Designing a minibinder against a four helix bundle protein

The binder covers a mostly helical surface on a four helix bundle protein from the Microgenomates group, where aromatic and aliphatic side chains lie among acidic and basic ones. The binder has 94 residues and meets this surface mainly through its first two helices.

Target sequence: MQKLVSGYRNLIVWKEAKKLTVLVYELTEKFPRSEDFALKGQMRRAAVSIMSQMAEGWLRRSSKDKLRYLEIAEGSLLELESQGEVAREVKYWNENDYLRFDSQRAKVGYLLFRYKSKIGR

Starting binder: DEEEEEEELDEEEADLFVEADLKVAKLFNKSGMDAARARRRFRFNFFKRFQEYLEESDDDEEDEDDTLAAFRSILKITIKEMKELLKELKKKKK

Here is the predicted structure of the unmutated complex.
Amino acid sequence: MQKLVSGYRNLIVWKEAKKLTVLVYELTEKFPRSEDFALKGQMRRAAVSIMSQMAEGWLRRSSKDKLRYLEIAEGSLLELESQGEVAREVKYWNENDYLRFDSQRAKVGYLLFRYKSKIGR
Amino acid sequence: DEEEEEEELDEEEADLFVEADLKVAKLFNKSGMDAARARRRFRFNFFKRFQEYLEESDDDEEDEDDTLAAFRSILKITIKEMKELLKELKKKKK
Repeated sequence: MQKLVSGYRNLIVWKEAKKLTVLVYELTEKFPRSEDFALKGQMRRAAVSIMSQMAEGWLRRSSKDKLRYLEIAEGSLLELESQGEVAREVKYWNENDYLRFDSQRAKVGYLLFRYKSKIGR
Repeated sequence: DEEEEEEELDEEEADLFVEADLKVAKLFNKSGMDAARARRRFRFNFFKRFQEYLEESDDDEEDEDDTLAAFRSILKITIKEMKELLKELKKKKK
């Protein structure tokens, strides 16, 4: 079985995490400048981390190591979920903004769960 | 390839899950209840049940039809649970 160094780009969960990241950048652009190094920066960092951890895990040879990186990605996804709730509660996002964000986040969450379940087998 | 077909089913499952999650949110919002807490409970119960199914199934079993049927059944049961919870919460608010 061949495994390319950049093969993680073919994973559906990685592609959807990229869409989520792009969406986070779009939806946080309107945050006040006071948030540049607070909520805005934190959300963008969490989103990018999901993608980065999947890429790191791809190169690991053991399932145990792969799962460790995917658990870190899952942690970043949960962090992003909490931050999105804050963005809604402080009215940076209307209901449509929040639902766009959280629908894509939930899709990534499901796909990450399924991907992890297949590695653990 | 079988891996590509498997990922297409995973994406179909993901879309159905997101649709159900939004349905739970809409039901609780419409009733003036805490939709965020309801969605967290829905997600937790769904994944707990589905994980148990996957762990109890033969790990080498690749029957996509059985898995999709289990997914749909678990999703339906979990949605029904949330509807029953909503009814109970409405009674307490009276």

Every verdict on binding here comes from a prediction of the interface, so structures and outcomes alike are computed, not measured. Replacements are always in the binder. Each mutant is made from and compared with the baseline, the best design so far, which at first is the starting binder.

1. In helix 2, F47, Q51 and L54 all rest against target F113, and F47 also meets target Y110. What follows from F to M at position 47, Q to E at position 51 and L to Q at position 54? Result: The mutant ranks worse and is dropped. M47 and E51 still reach target F113, but Q54 leaves it, and binder positions 47 and 50 lose target Y110. Thinner nonpolar cover over these rings is a likely cause, though no single replacement can be blamed.

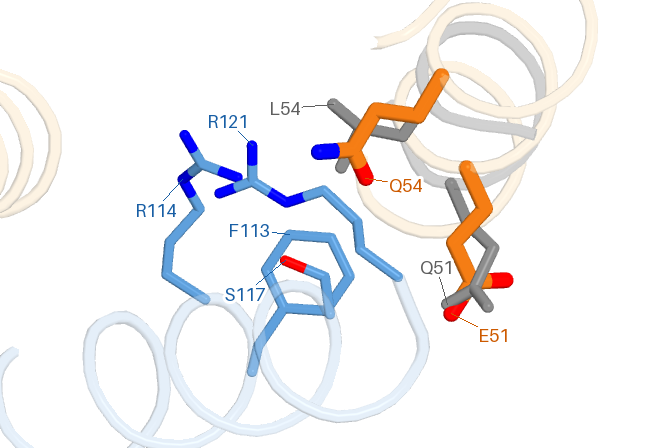
L to Q at position 54 and Q to E at position 51, with old side chains gray, new ones orange, and target F113, R114, S117 and R121 blue. Here and below, any dashes link polar atoms that lie close in one sampled model; the text follows the consensus of the predictions, so the two can differ.

2. Binder E11 touches target I12 and pairs with target K107, binder R39 pairs with target D102, and binder L54 lies on target F113. How do E to Q at position 11, R to K at position 39 and L to E at position 54 fare? Result: They are predicted to destabilize the complex greatly, so the baseline stays. Q11 loses its salt bridge, while K39 keeps its own. E54 trades target F113 for polar bonds to target R114 and S117, which apparently cannot repay the lost packing and charge pairing.

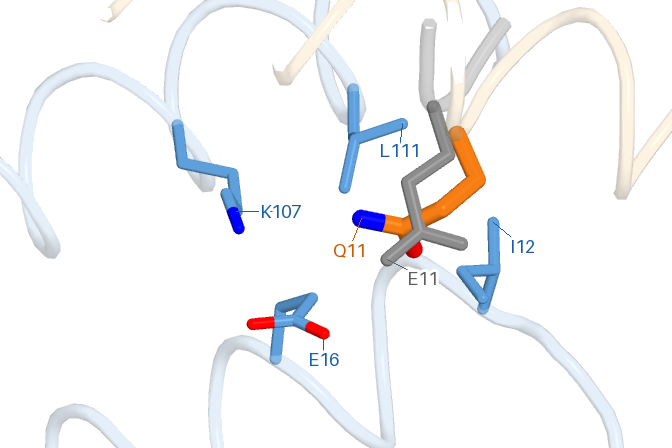
E to Q at position 11, with target I12, E16, K107 and L111.

3. Binder D10 forms salt bridges with target R114 and K118, as binder R40 does with target E85, and binder A14 nestles against target K107, Y110 and L111. What comes of D to P at position 10, A to R at position 14 and R to I at position 40? Result: This mutant ranks far worse and is discarded. It cannot be placed reliably on the target, so its contacts are unknown. Proline may disturb helix 1, and arginine may be too large for alanine's space.

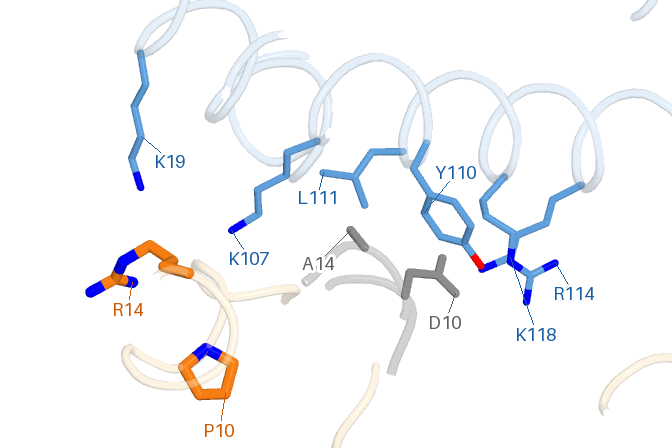
A to R at position 14 and D to P at position 10, overlaid on the baseline pose near target K107, Y110, L111, R114 and K118.

4. Does R to Q at position 40 matter, given that this helix 2 arginine pairs with target E85? Result: The ranking is about the same, and R40 stays. Glutamine only grazes target E85, suggesting that the salt bridge contributes little.

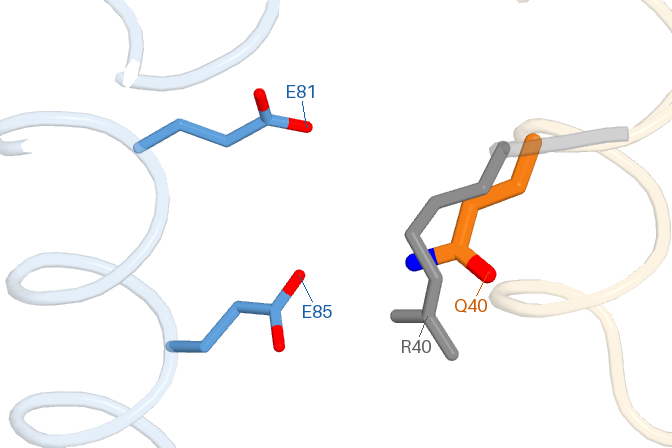
R to Q at position 40, beside target E81 and E85.

5. Binder R39 pairs with target D102, binder F50 contacts target Y110, F113 and R114, and F71 in binder helix 3 meets target Y110. What happens with R to K at position 39 and F to L at positions 50 and 71? Result: Predicted stability hardly changes, and the baseline holds. K39 preserves the salt bridge and L50 still covers both target rings, although L71 has little contact left. Leucine seems an adequate nonpolar substitute at position 50.

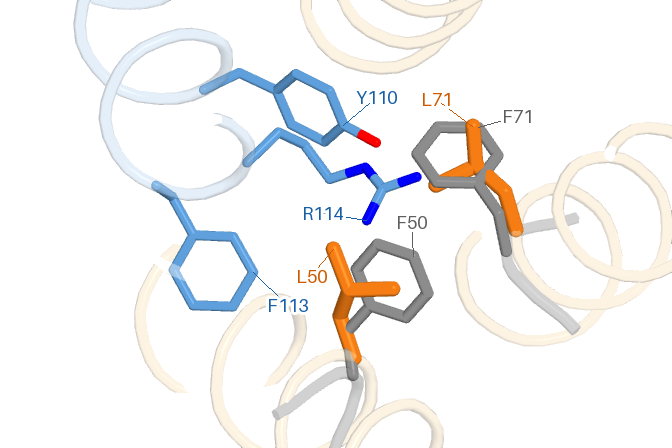
F to L at positions 50 and 71, with target Y110, F113 and R114.

6. What does F to V at position 71 do alone, where the binder's ring leans on target Y110? Result: The mutant ranks level with the baseline and is not kept. Valine scarcely reaches the tyrosine, while binder F17 gains contact with target A106. The helix 3 ring appears dispensable.

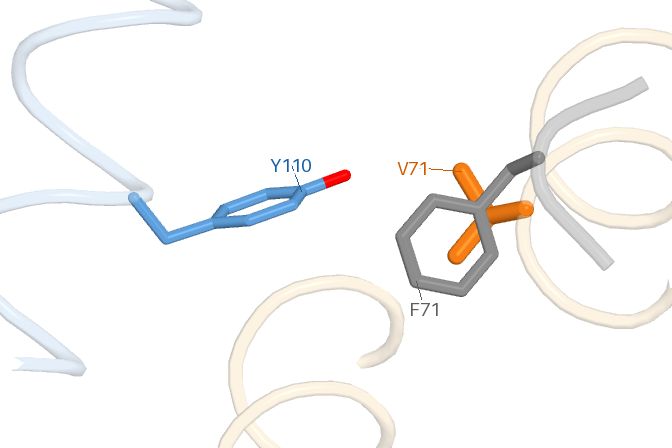
F to V at position 71, next to target Y110.

7. Binder R39 offers its positive charge to target D102. What is the effect of R to S at position 39? Result: There is no clear change in rank, so the baseline remains. Serine makes no lasting contact with the target. The loss may be cheap because binder R43 also pairs with target D102.

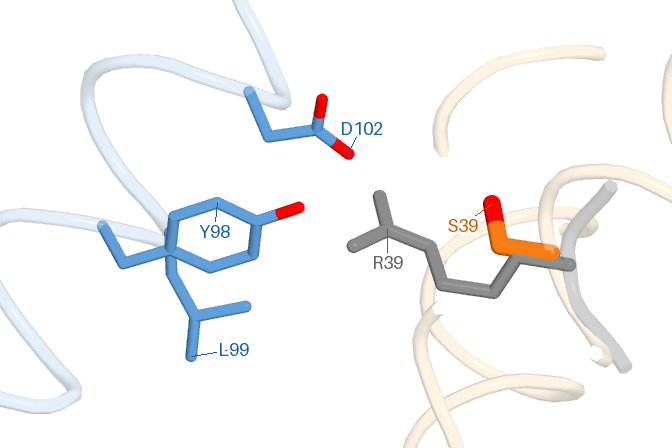
R to S at position 39, with target Y98, L99 and D102.

8. Binder E6 pairs with target K118, binder E11 meets target I12 and K107, and binder A36 has no steady partner. How do E to Q at position 6, E to D at position 11 and A to I at position 36 rank? Result: They roughly tie with the baseline, and none is adopted. Q6 loses its salt bridge, D11 keeps both partners, and I36 settles against target E85, R88 and Y98. Gains and losses may cancel, or each may be small.

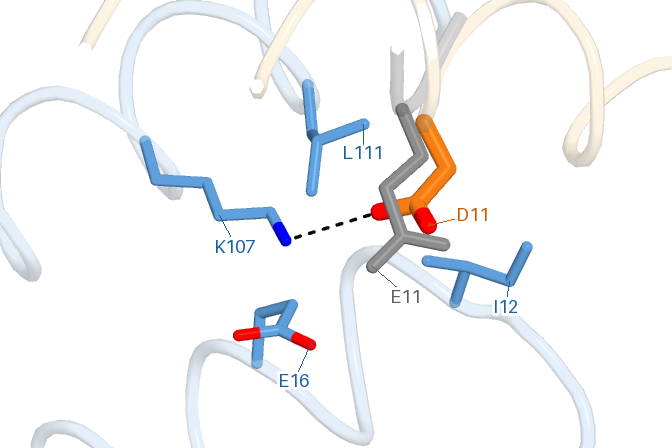
E to D at position 11, among target I12, E16, K107 and L111.

9. Binder E7 lies against target I12 and hydrogen bonds to its backbone. What follows from E to D at position 7? Result: The rank is essentially unchanged, and E7 stays. The shorter aspartate keeps the packing but loses the hydrogen bond, which therefore seems to add little.

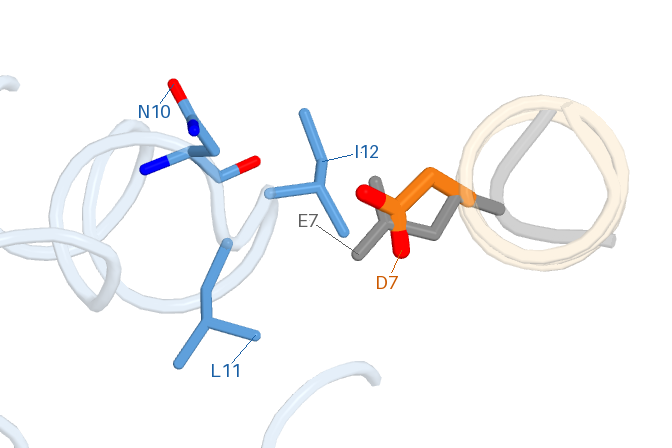
E to D at position 7, near target N10, L11 and I12.

10. Binder E11 contacts target I12 and K107, while binder L54 and F71 touch target F113 and Y110 respectively. What about E to N at position 11, L to S at position 54 and F to Y at position 71? Result: A large destabilization is predicted, and the mutant is set aside. N11 hydrogen bonds to target K107 and Y71 to target Y110. However, S54 loses steady contact, binder F46 leaves target Y110, and binder F50 leaves both target rings. Loss of aromatic packing again accompanies a polar residue at position 54 and plausibly explains the drop, though that replacement is not isolated.

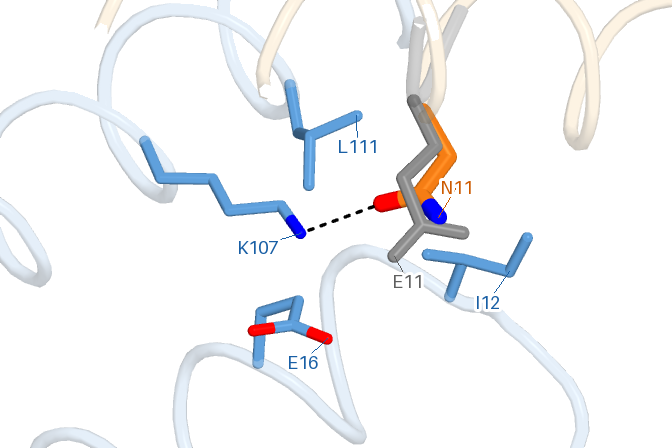
E to N at position 11, with target I12, E16, K107 and L111.

11. Binder A25, in helix 1, has no consistent contact with the target. What does A to H at position 25 bring? Result: It is predicted to stabilize the complex, and this mutant becomes the baseline. Histidine hydrogen bonds to target E95 and rests on target L99, which binder L22 now touches too. The larger side chain probably extends the interface across a gap that alanine cannot span, with a ring suited to both packing and polar bonding.

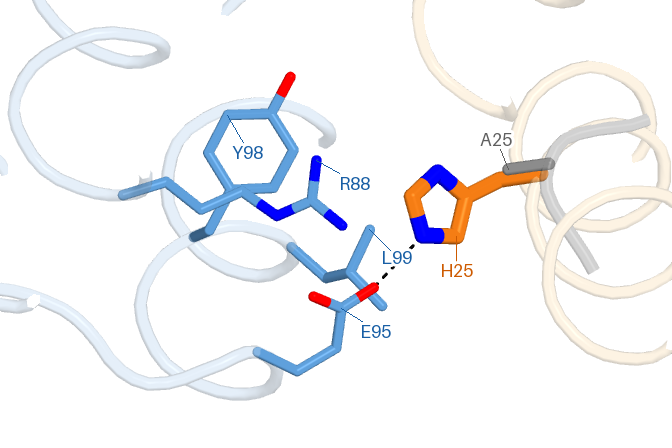
A to H at position 25, with target R88, E95, Y98 and L99.

12. Binder E13 packs against and hydrogen bonds to target Y110, and pairs with target R114. How does E to M at position 13 compare? Result: It ranks about equally and is not carried forward. Methionine retains only the packing, while binder D10 gains packing against target R114 and binder R39 bonds to target Y98. Covering the tyrosine may be all that is needed here.

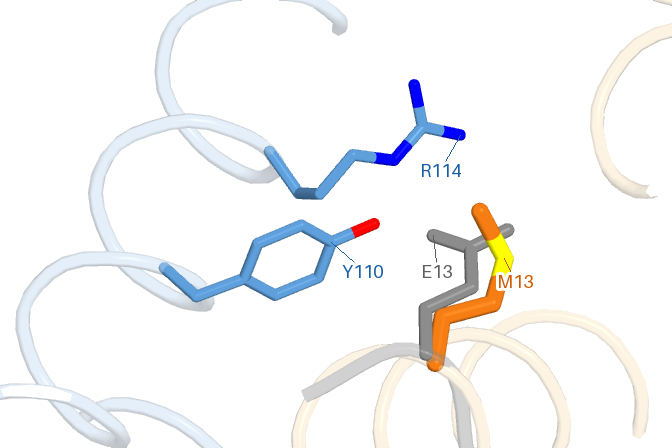
E to M at position 13, beside target Y110 and R114.

13. Binder R43 forms salt bridges with target E81 and D102 but sits near the positive target R105. What happens with R to H at position 43? Result: Predicted stability is much the same, leaving the baseline in place. Histidine merely brushes target E81 and R105. Relief from repulsion may offset the lost attraction.

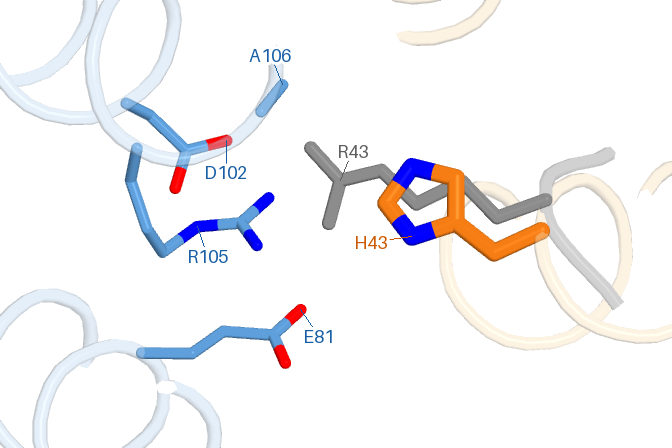
R to H at position 43, among target E81, D102, R105 and A106.

14. The methyl group of binder A14 sits against target K107, Y110 and L111. What is the effect of A to D at position 14? Result: The mutant ranks far worse, and alanine stays. Aspartate has the same neighbors, but binder E6 loses target K118 and binder D10 loses its salt bridge to target R114. Burying a carboxylate in this snug site probably costs too much hydration, even beside a lysine, and the added bulk may shift helix 1.

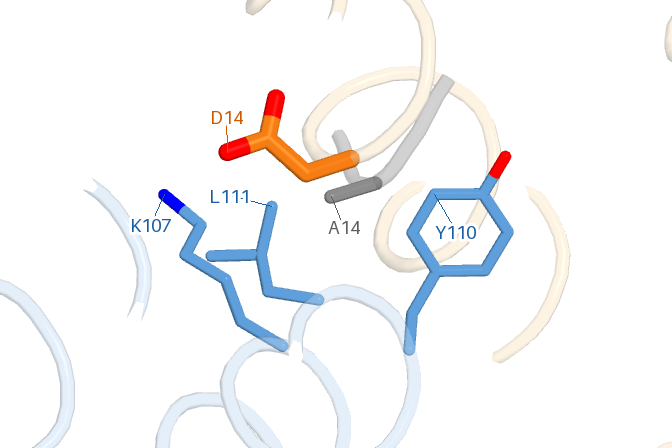
A to D at position 14, with target K107, Y110 and L111.

15. Binder D10 pairs with target R114 and K118, binder L22 touches target L99, and binder R39 pairs with target D102. What comes of D to V at position 10, L to E at position 22 and R to K at position 39? Result: The mutant ranks better, and all three replacements enter the baseline. V10 lies against target R114, E22 touches and hydrogen bonds to target S103, and K39 keeps the salt bridge. Position 10 gives up its charge pairs, as does binder E11. Since lysine at position 39 brings no evident gain in mutants 2 and 5, the new contacts at positions 10 and 22 are the likelier causes, but their shares are unknown.

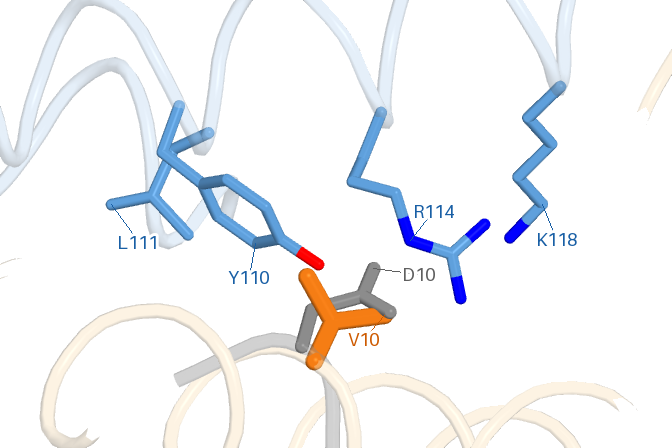
D to V at position 10, with target Y110, L111, R114 and K118.

16. Binder T67, in helix 3, only skims target R114. Does T to V at position 67 make a difference? Result: The ranking barely moves, and threonine is retained. Valine makes the same faint contact, so this position seems too peripheral for the exchange of hydroxyl for methyl to count.

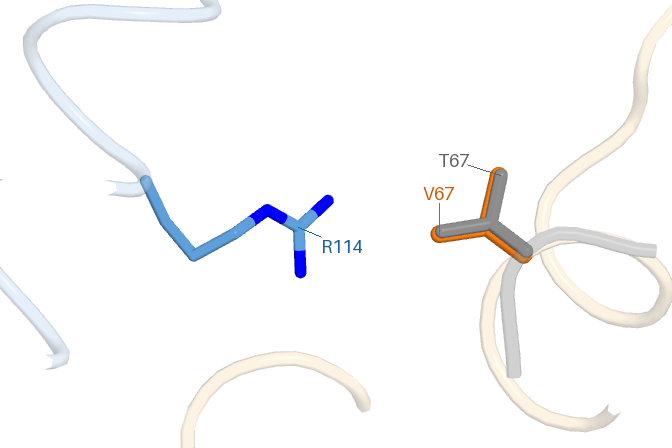
T to V at position 67, near target R114.

17. In the current baseline, binder E7 rests on target I12. How does E to W at position 7 fare? Result: It is predicted neither to stabilize nor to destabilize the complex appreciably, and is not adopted. Tryptophan lies against target Y115 and K118 instead, and binder E6 regains packing on that lysine. One edge contact apparently substitutes for another.

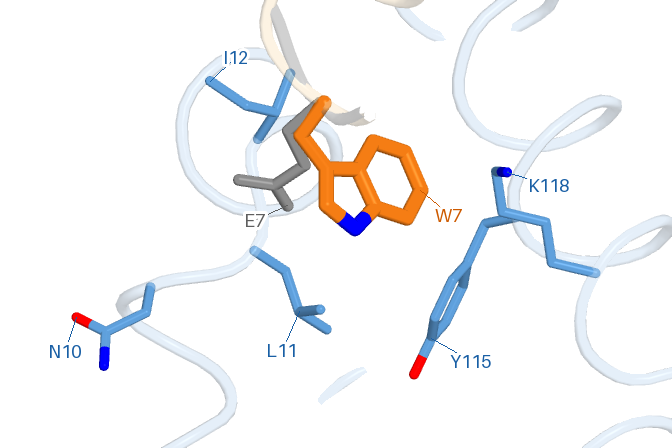
E to W at position 7, with target N10, L11, I12, Y115 and K118.

The best design overall is mutant 15, which ranks better than the start and has a confidently predicted interface. It carries D to V at position 10, L to E at position 22, A to H at position 25 and R to K at position 39.

Final binder: DEEEEEEELVEEEADLFVEADEKVHKLFNKSGMDAARAKRRFRFNFFKRFQEYLEESDDDEEDEDDTLAAFRSILKITIKEMKELLKELKKKKK

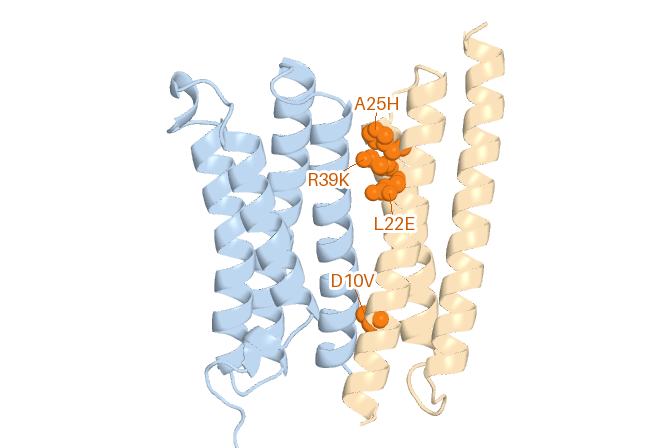
The whole final complex, with the target pale blue, the binder pale orange and side chains that differ from the start as orange spheres.

The predictions favor a binder that keeps target Y110 and F113 under largely nonpolar cover, supplied here chiefly by binder F17, F46, F47, F50 and L54. Leucine can serve at position 50, and position 71 can shrink. Every mutant with a polar residue at position 54 ranks worse, although each also carries other replacements. At position 14 the predictions favor small, uncharged alanine.

Beyond this core, they favor histidine at position 25, reaching target E95 and L99, and the combination of binder V10, E22 and K39, facing target R114, S103 and D102. Salt bridges from binder positions 13, 39, 40 and 43 can each be given up at little predicted cost, and position 7 accepts very different side chains. The changes to avoid are charge or bulk at position 14, polar bonds gained at the expense of packing on the target's aromatic rings and, less certainly, proline within helix 1.